# Antibody replacements against a ricin B lectin domain

An arginine set in a helix, just ahead of a loop with two neighbouring leucines, marks this site on a ricin B lectin domain-containing protein from Cyanophyceae. The binder is an antibody Fv. All structures and changes in binding described here are computed, not measured.

Target sequence: MPTLNGSYILKAEGAPTGVIDGKVYALLFEEQQSPEKWAITPVPASNEGVVTIQTSDRSKAWTVSSDQEQEQITVEGLNSNSPAPNQVFRIVWPEPDENRLIQLLTNSSSYGIGRNRIEDRSLLPKRIVSRPDGTEIPVWVCEALR

Starting design: VH: QVQLQESGPGLVKPSETLSLTCTVSGFSVSDFTWHWVRQAPGKGLEWLGVIDVDGRTLYNTPFTSRLTISVDTSKNQFSLKLSSVTAADTAVYYCARKSSSYFEHWGQGTLVTVSS VL: EIVLTQSPDFQSVTPKEKVTITCRASQSVYGDLHWYQQKPDQSPKLLIKHDSILQSGIPSRFSGSGSGTDFTLTINSLEAEDAATYYCQQGSDVTTTFGQGTKLEIK

Here is the predicted structure of the unmutated complex.
């Protein structure tokens, strides 16, 4: 069974992601921001596919501040002993034989995570949010590094 | 329910400007980015460029000096102008809406012939 | 620029045969390789998205596979209505590109 453990570029619908002012964005051009090399780590003693996603220096982790739709994903400090429930995410593989293609869900309410569709009308960086319940869950591309 | 329809002159003289309009229905032109793709007779698909709601554009490199894409939110339309055309610009022109990293919605296409 | 090279350019095929079309990218396009069908005088129609995910409403005889730079569209048991030109497209870069096309004819 595949899992993610290591350093990755995460692409949201063709766009690599990174951090702007403590928030996770999809970056449409190299000039906008350098992509983050996300450190993805399985959560010990948890269900398969449950992970933390940290900045490359591991100082901050993906965080959803409330368990609601349309919440911006941020990067916040991580308790090295135990990640907070809102800093843990589930990975689903839409194609079992293709571990590079994933869907990301909030752990508690299973909201799909992806680009804020309201912002799809521009070439500016796109907020990464918990998507509305009942909408199609976007497919992400994981590019392993080293 | 989403429909895109290209319109404009089917014949353009060499050295003049090719001008096309895409009329969008089922969605507001302000809600997405909008693309032009062309296909010369017997040839493949060629992406030309994109425009966003704020008028920001990105053009395929060979066209940066000749191509202008614009949007008219009051008419729910976006447009293409290609200046200084030659016979090599004869093609079917498609407008398209990108979903994720692929094109799910296409216009029916309109043939533009560049001929004296 | 990411160049996509398809093979073959043209193939004459018999109904019920298995047909394979390849697309090679000049650099990695993991997860952002898509396939279209285009019939004469029609706009392109999305068949396969993200390398291998079948678009809603597309028959299960179509499948996509591949990795990184080498991708394949397969039609398992060709039908007469599958005569068309097939294109791959990469969405890994905002300046998206298409392969040159593969024309399938019946007979």
């Amino acid at each position: 069974m595949p899992t993610l453990n290591g350093s990755y570029i995460l692409k949201a619908e063709g766009a690599p992601t990174g951090v702007i002012d403590g928030k996770v964005y999809a970056l449409l051009f190299e000039e906008q921001q350098s992509p983050e090399k996300w450190a993805i780590t399985p959560v010990p003693a948890s269900n398969e596919g449950v992970v933390t996603i940290q900045t490359s220096d591991r100082s901050k982790a993906w965080t959803v501040s409330s368990d609601q739709e349309q919440e911006q994903i941020t990067v916040e400090g991580l308790n090295s002993n135990s990640p907070a429930p809102n800093q843990v995410f589930r990975i689903v593989w839409p194609e079992p034989d293709e571990n590079r293609l994933i869907q990301l869900l909030t752990n508690s309410s299973s909201y799909g995570i992806g680009r804020n569709r309201i912002e799809d009308r521009s070439l500016l960086p796109k907020r990464i949010v918990s998507r509305p319940d009942g909408t199609e869950i976007p497919v992400w591309v994981c590019e392993a590094l080293r | 329910q989403v429909q895109l329809q290209e319109s404009g002159p089917g014949l353009v003289k060499p050295s003049e400007t090719l001008s096309l309009t895409c009329t969008v229905s089922g969605f507001s032109v302000s809600d997405f980015t909008w693309h032009w793709v062309r296909q010369a007779p017997g040839k493949g698909l060629e992406w030309l460029g994109v425009i966003d709601v704020d008028g920001r554009t990105l053009y395929n490199t060979p066209f940066t000096s000749r191509l202008t894409i614009s949007v008219d939110t009051s008419k729910n339309q976006f447009s293409l102008k290609l200046s200084s055309v030659t016979a090599a610009d004869t093609a079917v022109y498609y407008c398209a809406r990108k979903s994720s990293s692929y094109f799910e919605h296409w216009g029916q296409g309109t043939l533009v012939t560049v001929s004296s | 620029e990411i160049v996509l090279t398809q093979s073959p350019d043209f193939q004459s095929v018999t109904p019920k045969e298995k047909v394979t079309i390849t697309c090679r990218a000049s650099q990695s396009v993991y997860g952002d390789l898509h396939w279209y069908q285009q019939k004469p005088d029609q706009s392109p129609k999305l068949l396969i998205k993200h390398d291998s995910i079948l678009q809603s409403g597309i028959p299960s005889r179509f499948s996509g596979s591949g990795s990184g730079t080498d991708f394949t569209l397969t039609i398992n048991s060709l039908e007469a209505e599958d005569a068309a030109t097939y294109y791959c497209q990469q969405g890994s870069d905002v300046t998206t590109t298409f392969g040159q096309g593969t024309k399938l004819e019946i007979k």

Binder residues carry H: for the heavy chain or L: for the light chain, and target residues have no prefix. Numbering is sequential along each chain. Each candidate is made from the working design, the best so far, and compared with it.

## H:S30W+H:F32Q

Problem: Which is predicted to bind more tightly, the H:S30W+H:F32Q candidate or the starting design?

Solution: The starting design. In CDR-H1, H:S30 only grazes R121, and H:F32 grazes D120 and R121. With a bulky tryptophan added and the phenylalanine ring gone, the candidate cannot be placed reliably. Such faint contacts do not explain the loss.

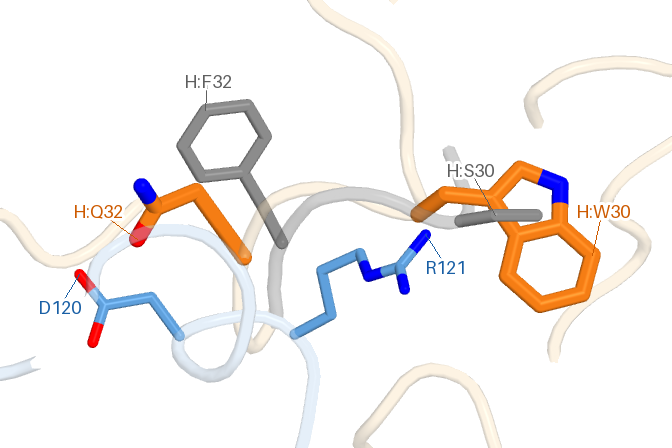
H:S30W+H:F32Q near D120 and R121, with old side chains gray, new ones orange and target residues blue. Throughout, dashed lines are the polar contacts of just the one model drawn; the text goes by what most predictions agree on, which may be fewer bonds.

## H:D31N+L:G31Y

Problem: Is the H:D31N+L:G31Y candidate expected to be a stronger binder?

Solution: No, it is predicted to be far weaker, and its placement is uncertain. H:D31 brushes R117, D120 and R121, while L:G31 in CDR-L1 brushes R100, L101 and V141. Removing a negative charge near arginines may hurt, as may fitting a ring where glycine has no side chain.

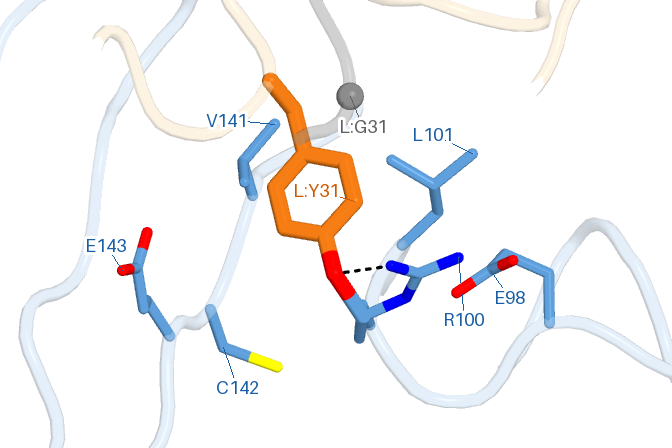
L:G31Y with R100, L101 and V141.

## H:D54F+H:R56G

Problem: True or false: with H:D54F+H:R56G, predicted binding falls below that of the working design.

Solution: True, by a wide margin. In CDR-H2, H:D54 has no lasting target contact, but H:R56 lies against L124. Glycine gives up that side chain and may loosen the loop. No dependable bound structure emerges for the pair.

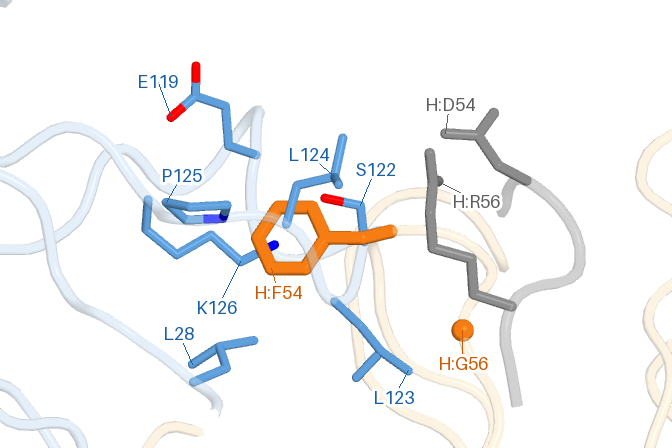
H:D54F+H:R56G with S122, L123 and L124.

## H:V50L+L:I53D

Problem: Is H:V50L+L:I53D tolerated without loss of modelled affinity?

Solution: No, the predicted loss is large, and the binding geometry is unresolved. H:V50 just reaches L123, while L:I53 in CDR-L2 rests on E95 and V139. Aspartate would bring a negative charge beside a glutamate and a nonpolar valine, a plausible mismatch, although the larger H:L50 may also contribute.

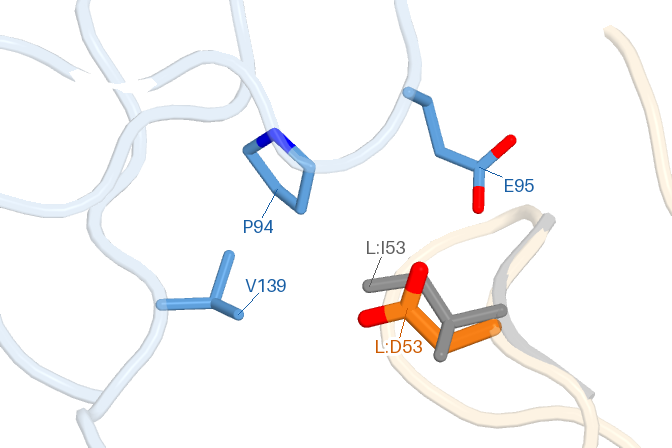
L:I53D with P94, E95 and V139.

## H:V53N+H:L58H

Problem: Does H:V53N+H:L58H make the predicted binding worse?

Solution: No, predicted binding improves, and this becomes the working design. Like the valine, H:N53 lies against R121 and forms a backbone-to-backbone hydrogen bond with it. H:H58 takes over the leucine's contact with F29.

The contacts change elsewhere. H:S100 gains a hydrogen bond to E13, L:D93 a salt bridge with R115, and L:V94 contact with L123. Meanwhile L:D51 loses its salt bridge with R100, L:I53 its contact with E95, and L:S92 its hydrogen bond to K11. The benefit may come from this resettling.

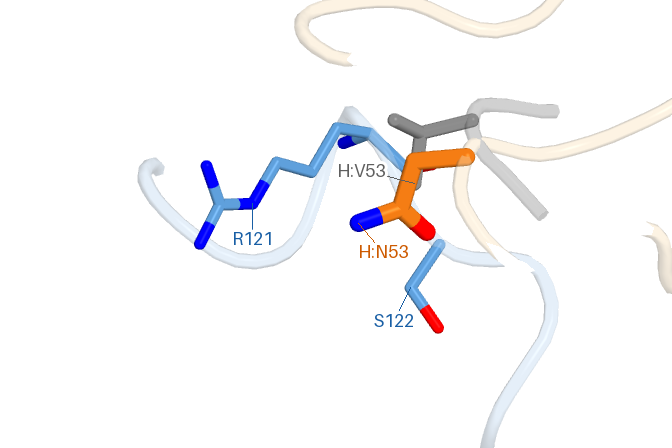
H:V53N with R121 and S122.

## H:D52Y+H:N53V

Problem: Predict the direction in which H:D52Y+H:N53V shifts affinity.

Solution: Sharply downward in the prediction, with no trustworthy placement. H:D52 fits against S122 and L123 and hydrogen-bonds to the L123 backbone, an arrangement tyrosine is probably too large to copy. Valine makes the same R121 contacts as asparagine in the starting design, so suspicion falls mainly on H:D52Y.

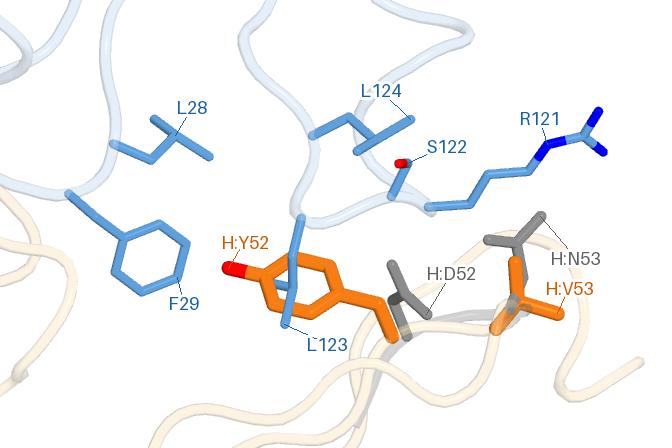
H:D52Y+H:N53V with R121, S122 and L123.

## H:N53I+H:R56K

Problem: Compare the H:N53I+H:R56K candidate with the working design: which has the tighter computed binding?

Solution: The working design. H:I53 preserves the backbone bond and packing with R121, but H:K56 meets F29, whereas the arginine covers L124. Giving up L124 may be the cost, though losing the asparagine could matter too.

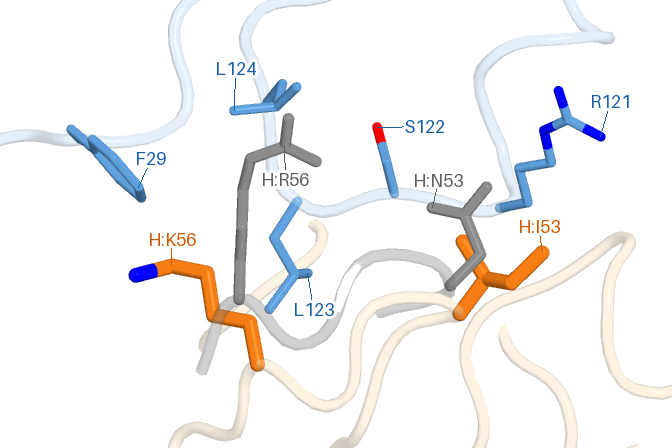
H:N53I+H:R56K with F29, R121 and L124.

## H:F32Y+L:Y30N

Problem: Is the H:F32Y+L:Y30N candidate predicted to bind more strongly?

Solution: Yes, and both replacements are carried forward. H:Y32 stays peripheral, brushing D120 as well as R121. L:N30 keeps the tyrosine's packing against R100 but, in this model, lacks its hydrogen bond. These contacts offer no clear reason for the gain.

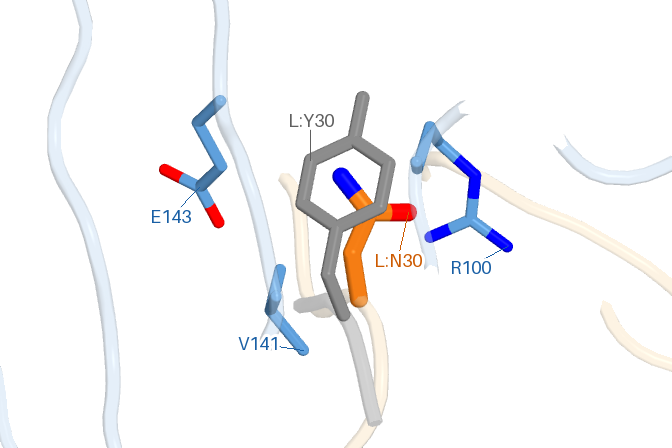
L:Y30N with R100, V141 and E143.

## H:T33I+L:D93V

Problem: True or false: with H:T33I+L:D93V, the antibody is no longer expected to bind as well as the working design.

Solution: False; predicted binding is far better, and this becomes the working design. H:I33 covers R121, S122 and L123 as threonine does, but with a larger, nonpolar side chain. In CDR-L3, L:V93 gives up the aspartate's salt bridge with R115, keeps L28, and settles against G14 with a backbone-to-backbone hydrogen bond.

Backbone hydrogen bonds also appear between H:S99 and R115 and between L:N30 and K11. L:H50 meets L101, while L:D32 loses its bond to the G14 backbone. Closer packing and backbone pairing seem to outweigh the salt bridge, but neither replacement can be credited alone.

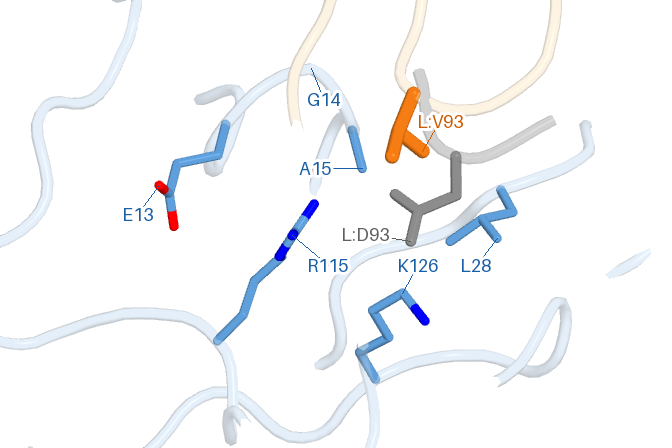
L:D93V with G14, L28 and R115.

## H:S101A+L:N30Y

Problem: Does predicted affinity hold up under H:S101A+L:N30Y?

Solution: No, it drops a long way. Serine and alanine alike only skim the target at H:101 in CDR-H3. L:Y30 lies against R100 and E143 but lacks the asparagine's hydrogen bonds to K11 and R100. The bonds from H:S99 to R115 and L:V93 to G14 also vanish, suggesting that the pair disturbs the wider fit.

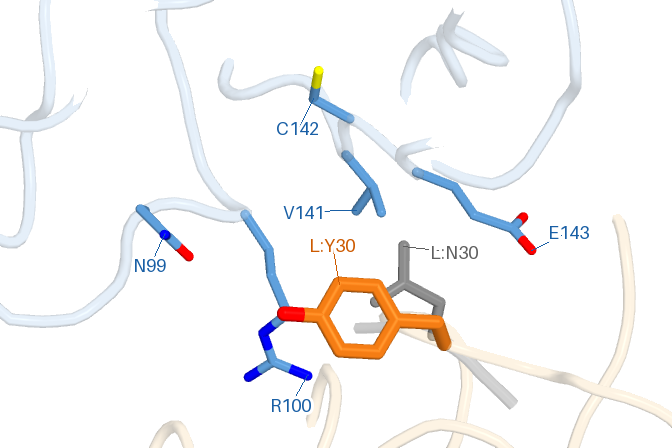
L:N30Y with R100, V141 and E143.

## L:D32I+L:S92K

Problem: Is the antibody modelled as a worse binder after L:D32I+L:S92K?

Solution: Yes, much worse, with no convincing bound arrangement. L:D32 forms a salt bridge with K11 that isoleucine cannot make. L:S92 only grazes G14, but lysine there adds length and positive charge, which may repel K11 just as it loses its partner.

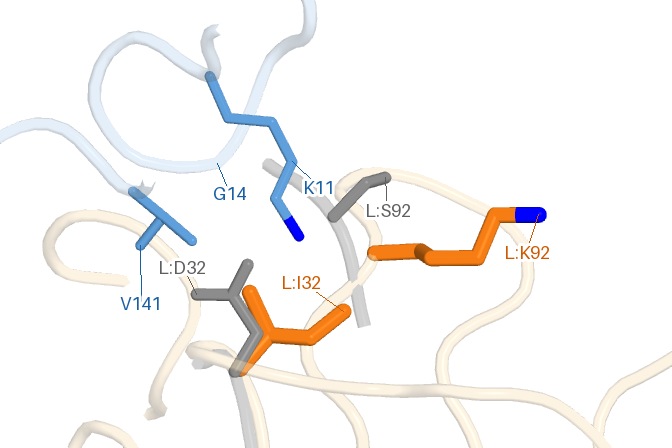
L:D32I+L:S92K with K11, G14 and V141.

## H:N53D+L:D32L

Problem: Which way is H:N53D+L:D32L expected to move affinity?

Solution: Downward; the computed drop is large. H:D53 retains the R121 contacts, and H:D31 gains a salt bridge to that arginine. However, L:L32 exchanges the K11 salt bridge for packing against G14 and V141, and the backbone bonds to K11, G14 and R115 disappear. Nonpolar contact seems a poor substitute for this charge pair.

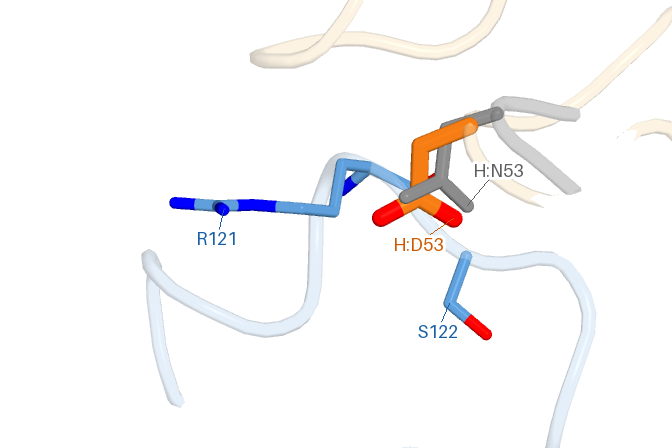
H:N53D with R121 and S122.

## H:I33L+H:D52M

Problem: Of the H:I33L+H:D52M candidate and the working design, which is predicted to hold the target more tightly?

Solution: The working design, by far. H:L33 keeps R121 and S122 but loses L123. H:M52 still touches S122 and L123, without the aspartate's hydrogen bond to the backbone. H:V50 parts from L123, H:R56 from L124, and L:V93 loses its G14 bond. New CDR-L2 contacts with P94 and V139 apparently cannot compensate.

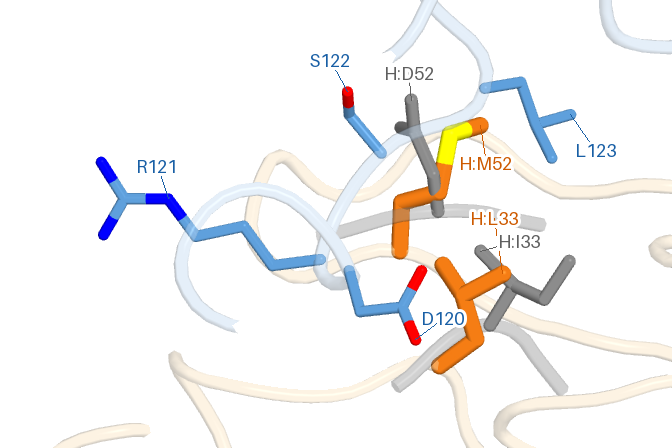
H:I33L+H:D52M with R121, S122 and L123.

## H:N53R+H:R56W

Problem: Does H:N53R+H:R56W give a stronger predicted binder?

Solution: No, the prediction is far weaker, and the candidate has no reliable position on the target. H:N53 sits against R121 and H:R56 against L124. Arginine at H:53 could repel R121, and a broad, rigid tryptophan may not fit where a flexible arginine does.

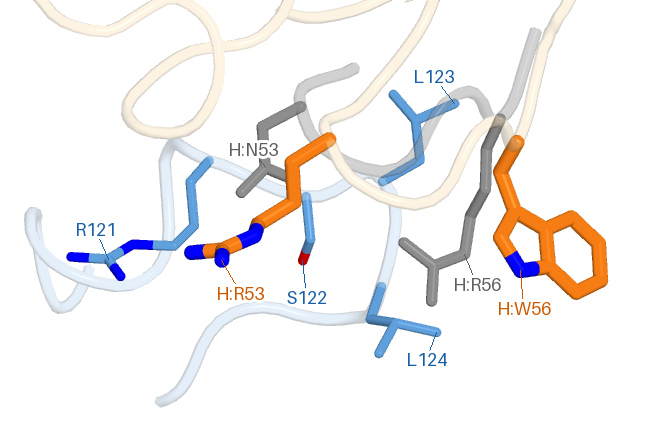
H:N53R+H:R56W with R121, L123 and L124.

## L:G31Q+L:D32N

Problem: True or false: L:G31Q+L:D32N lowers computed affinity relative to the working design.

Solution: True, greatly, and the complex cannot be modelled with confidence. Asparagine has nearly the shape of L:D32 but lacks the charge for a salt bridge with K11. That points to charge, although glutamine also adds bulk where L:G31 brushes R100 and V141.

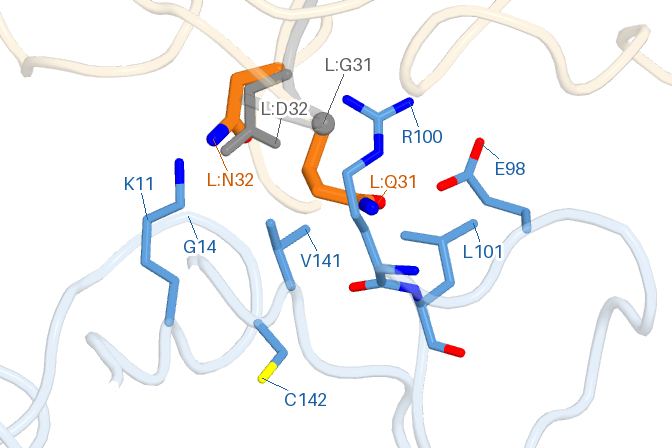
L:G31Q+L:D32N with K11, R100 and V141.

## L:G31Y+L:D32N

Problem: Can the antibody take L:G31Y+L:D32N without losing predicted affinity?

Solution: No, the expected loss is large. L:Y31 packs against L101 and V139, more than glycine offers, but L:N32 loses the K11 salt bridge and merely skims E13 and G14. Backbone bonds to K11 and R115 go, as does the packing of H:S100 against E13. Neither the ring nor a new salt bridge between H:D31 and R121 appears to make up for this.

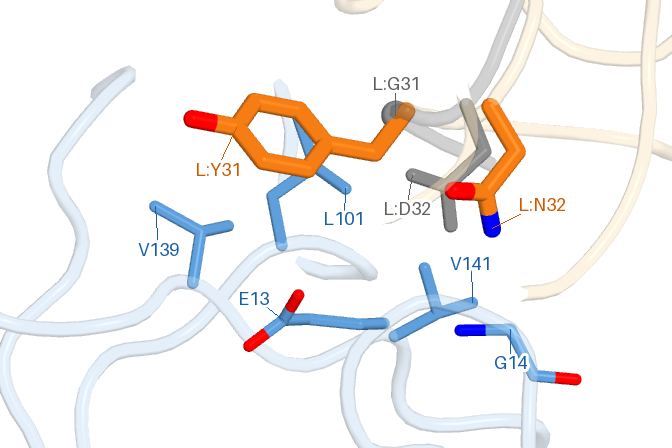
L:G31Y+L:D32N with G14, L101 and V139.

## H:V50I+L:V93H

Problem: Is binding expected to be worse after H:V50I+L:V93H?

Solution: Yes, predicted binding is far worse. H:I50 keeps the valine's contact with L123. L:H93 retains L28 and the backbone bond to G14, but its packing moves from G14 to P16. H:S99 loses its bond to R115, while contacts form with R100, R121 and E143. The larger side chains may shift the fit, but the contacts explain the drop only partly.

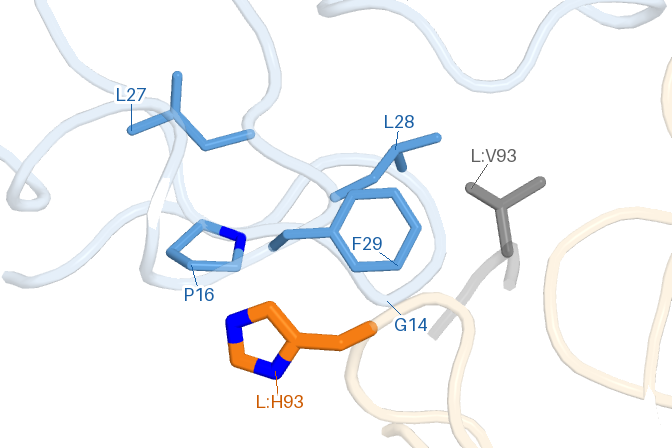
L:V93H with G14, P16 and L28.

## H:F32Y+H:T33I+H:V53N+H:L58H+L:Y30N+L:D93V

The best design overall carries these replacements. It is predicted to bind far better than the starting design, and its interface is modelled with confidence.

Final design: VH: QVQLQESGPGLVKPSETLSLTCTVSGFSVSDYIWHWVRQAPGKGLEWLGVIDNDGRTHYNTPFTSRLTISVDTSKNQFSLKLSSVTAADTAVYYCARKSSSYFEHWGQGTLVTVSS VL: EIVLTQSPDFQSVTPKEKVTITCRASQSVNGDLHWYQQKPDQSPKLLIKHDSILQSGIPSRFSGSGSGTDFTLTINSLEAEDAATYYCQQGSVVTTTFGQGTKLEIK

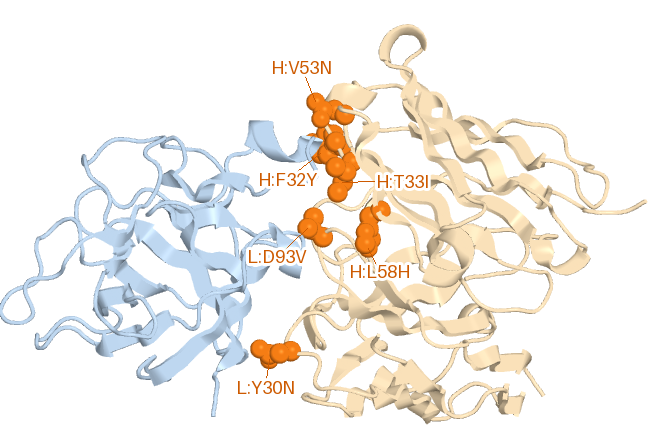
The whole final complex, with the target pale blue, the binder pale orange and side chains that differ from the start as orange spheres.

## What this target wants

Every candidate changes a pair of residues, so preferences at single positions are inferences.

Along R121 to L124, the predictions favor close heavy-chain packing: isoleucine at H:33, valine at H:50, asparagine at H:53 and arginine at H:56, with a short aspartate at H:52 to accept a hydrogen bond from the L123 backbone. Histidine at H:58 covers F29, while H:S99 and H:S100 meet R115 and E13.

On the light chain, they favor a negative charge at L:32 opposite K11, preceded by asparagine at L:30 and glycine at L:31. Compact valines at L:93 and L:94 suit the patch formed by G14, L28 and F29. L:D51 pairs with R100, and L:H50 and L:I53 cover L101.

The predictions disfavor candidates that neutralize L:D32, replace H:D52 or H:R56, add bulk at L:31, or put an acid at L:53 beside E95. New packing or salt bridges elsewhere do not appear to repay the loss of the K11 charge pair or the backbone hydrogen bonds.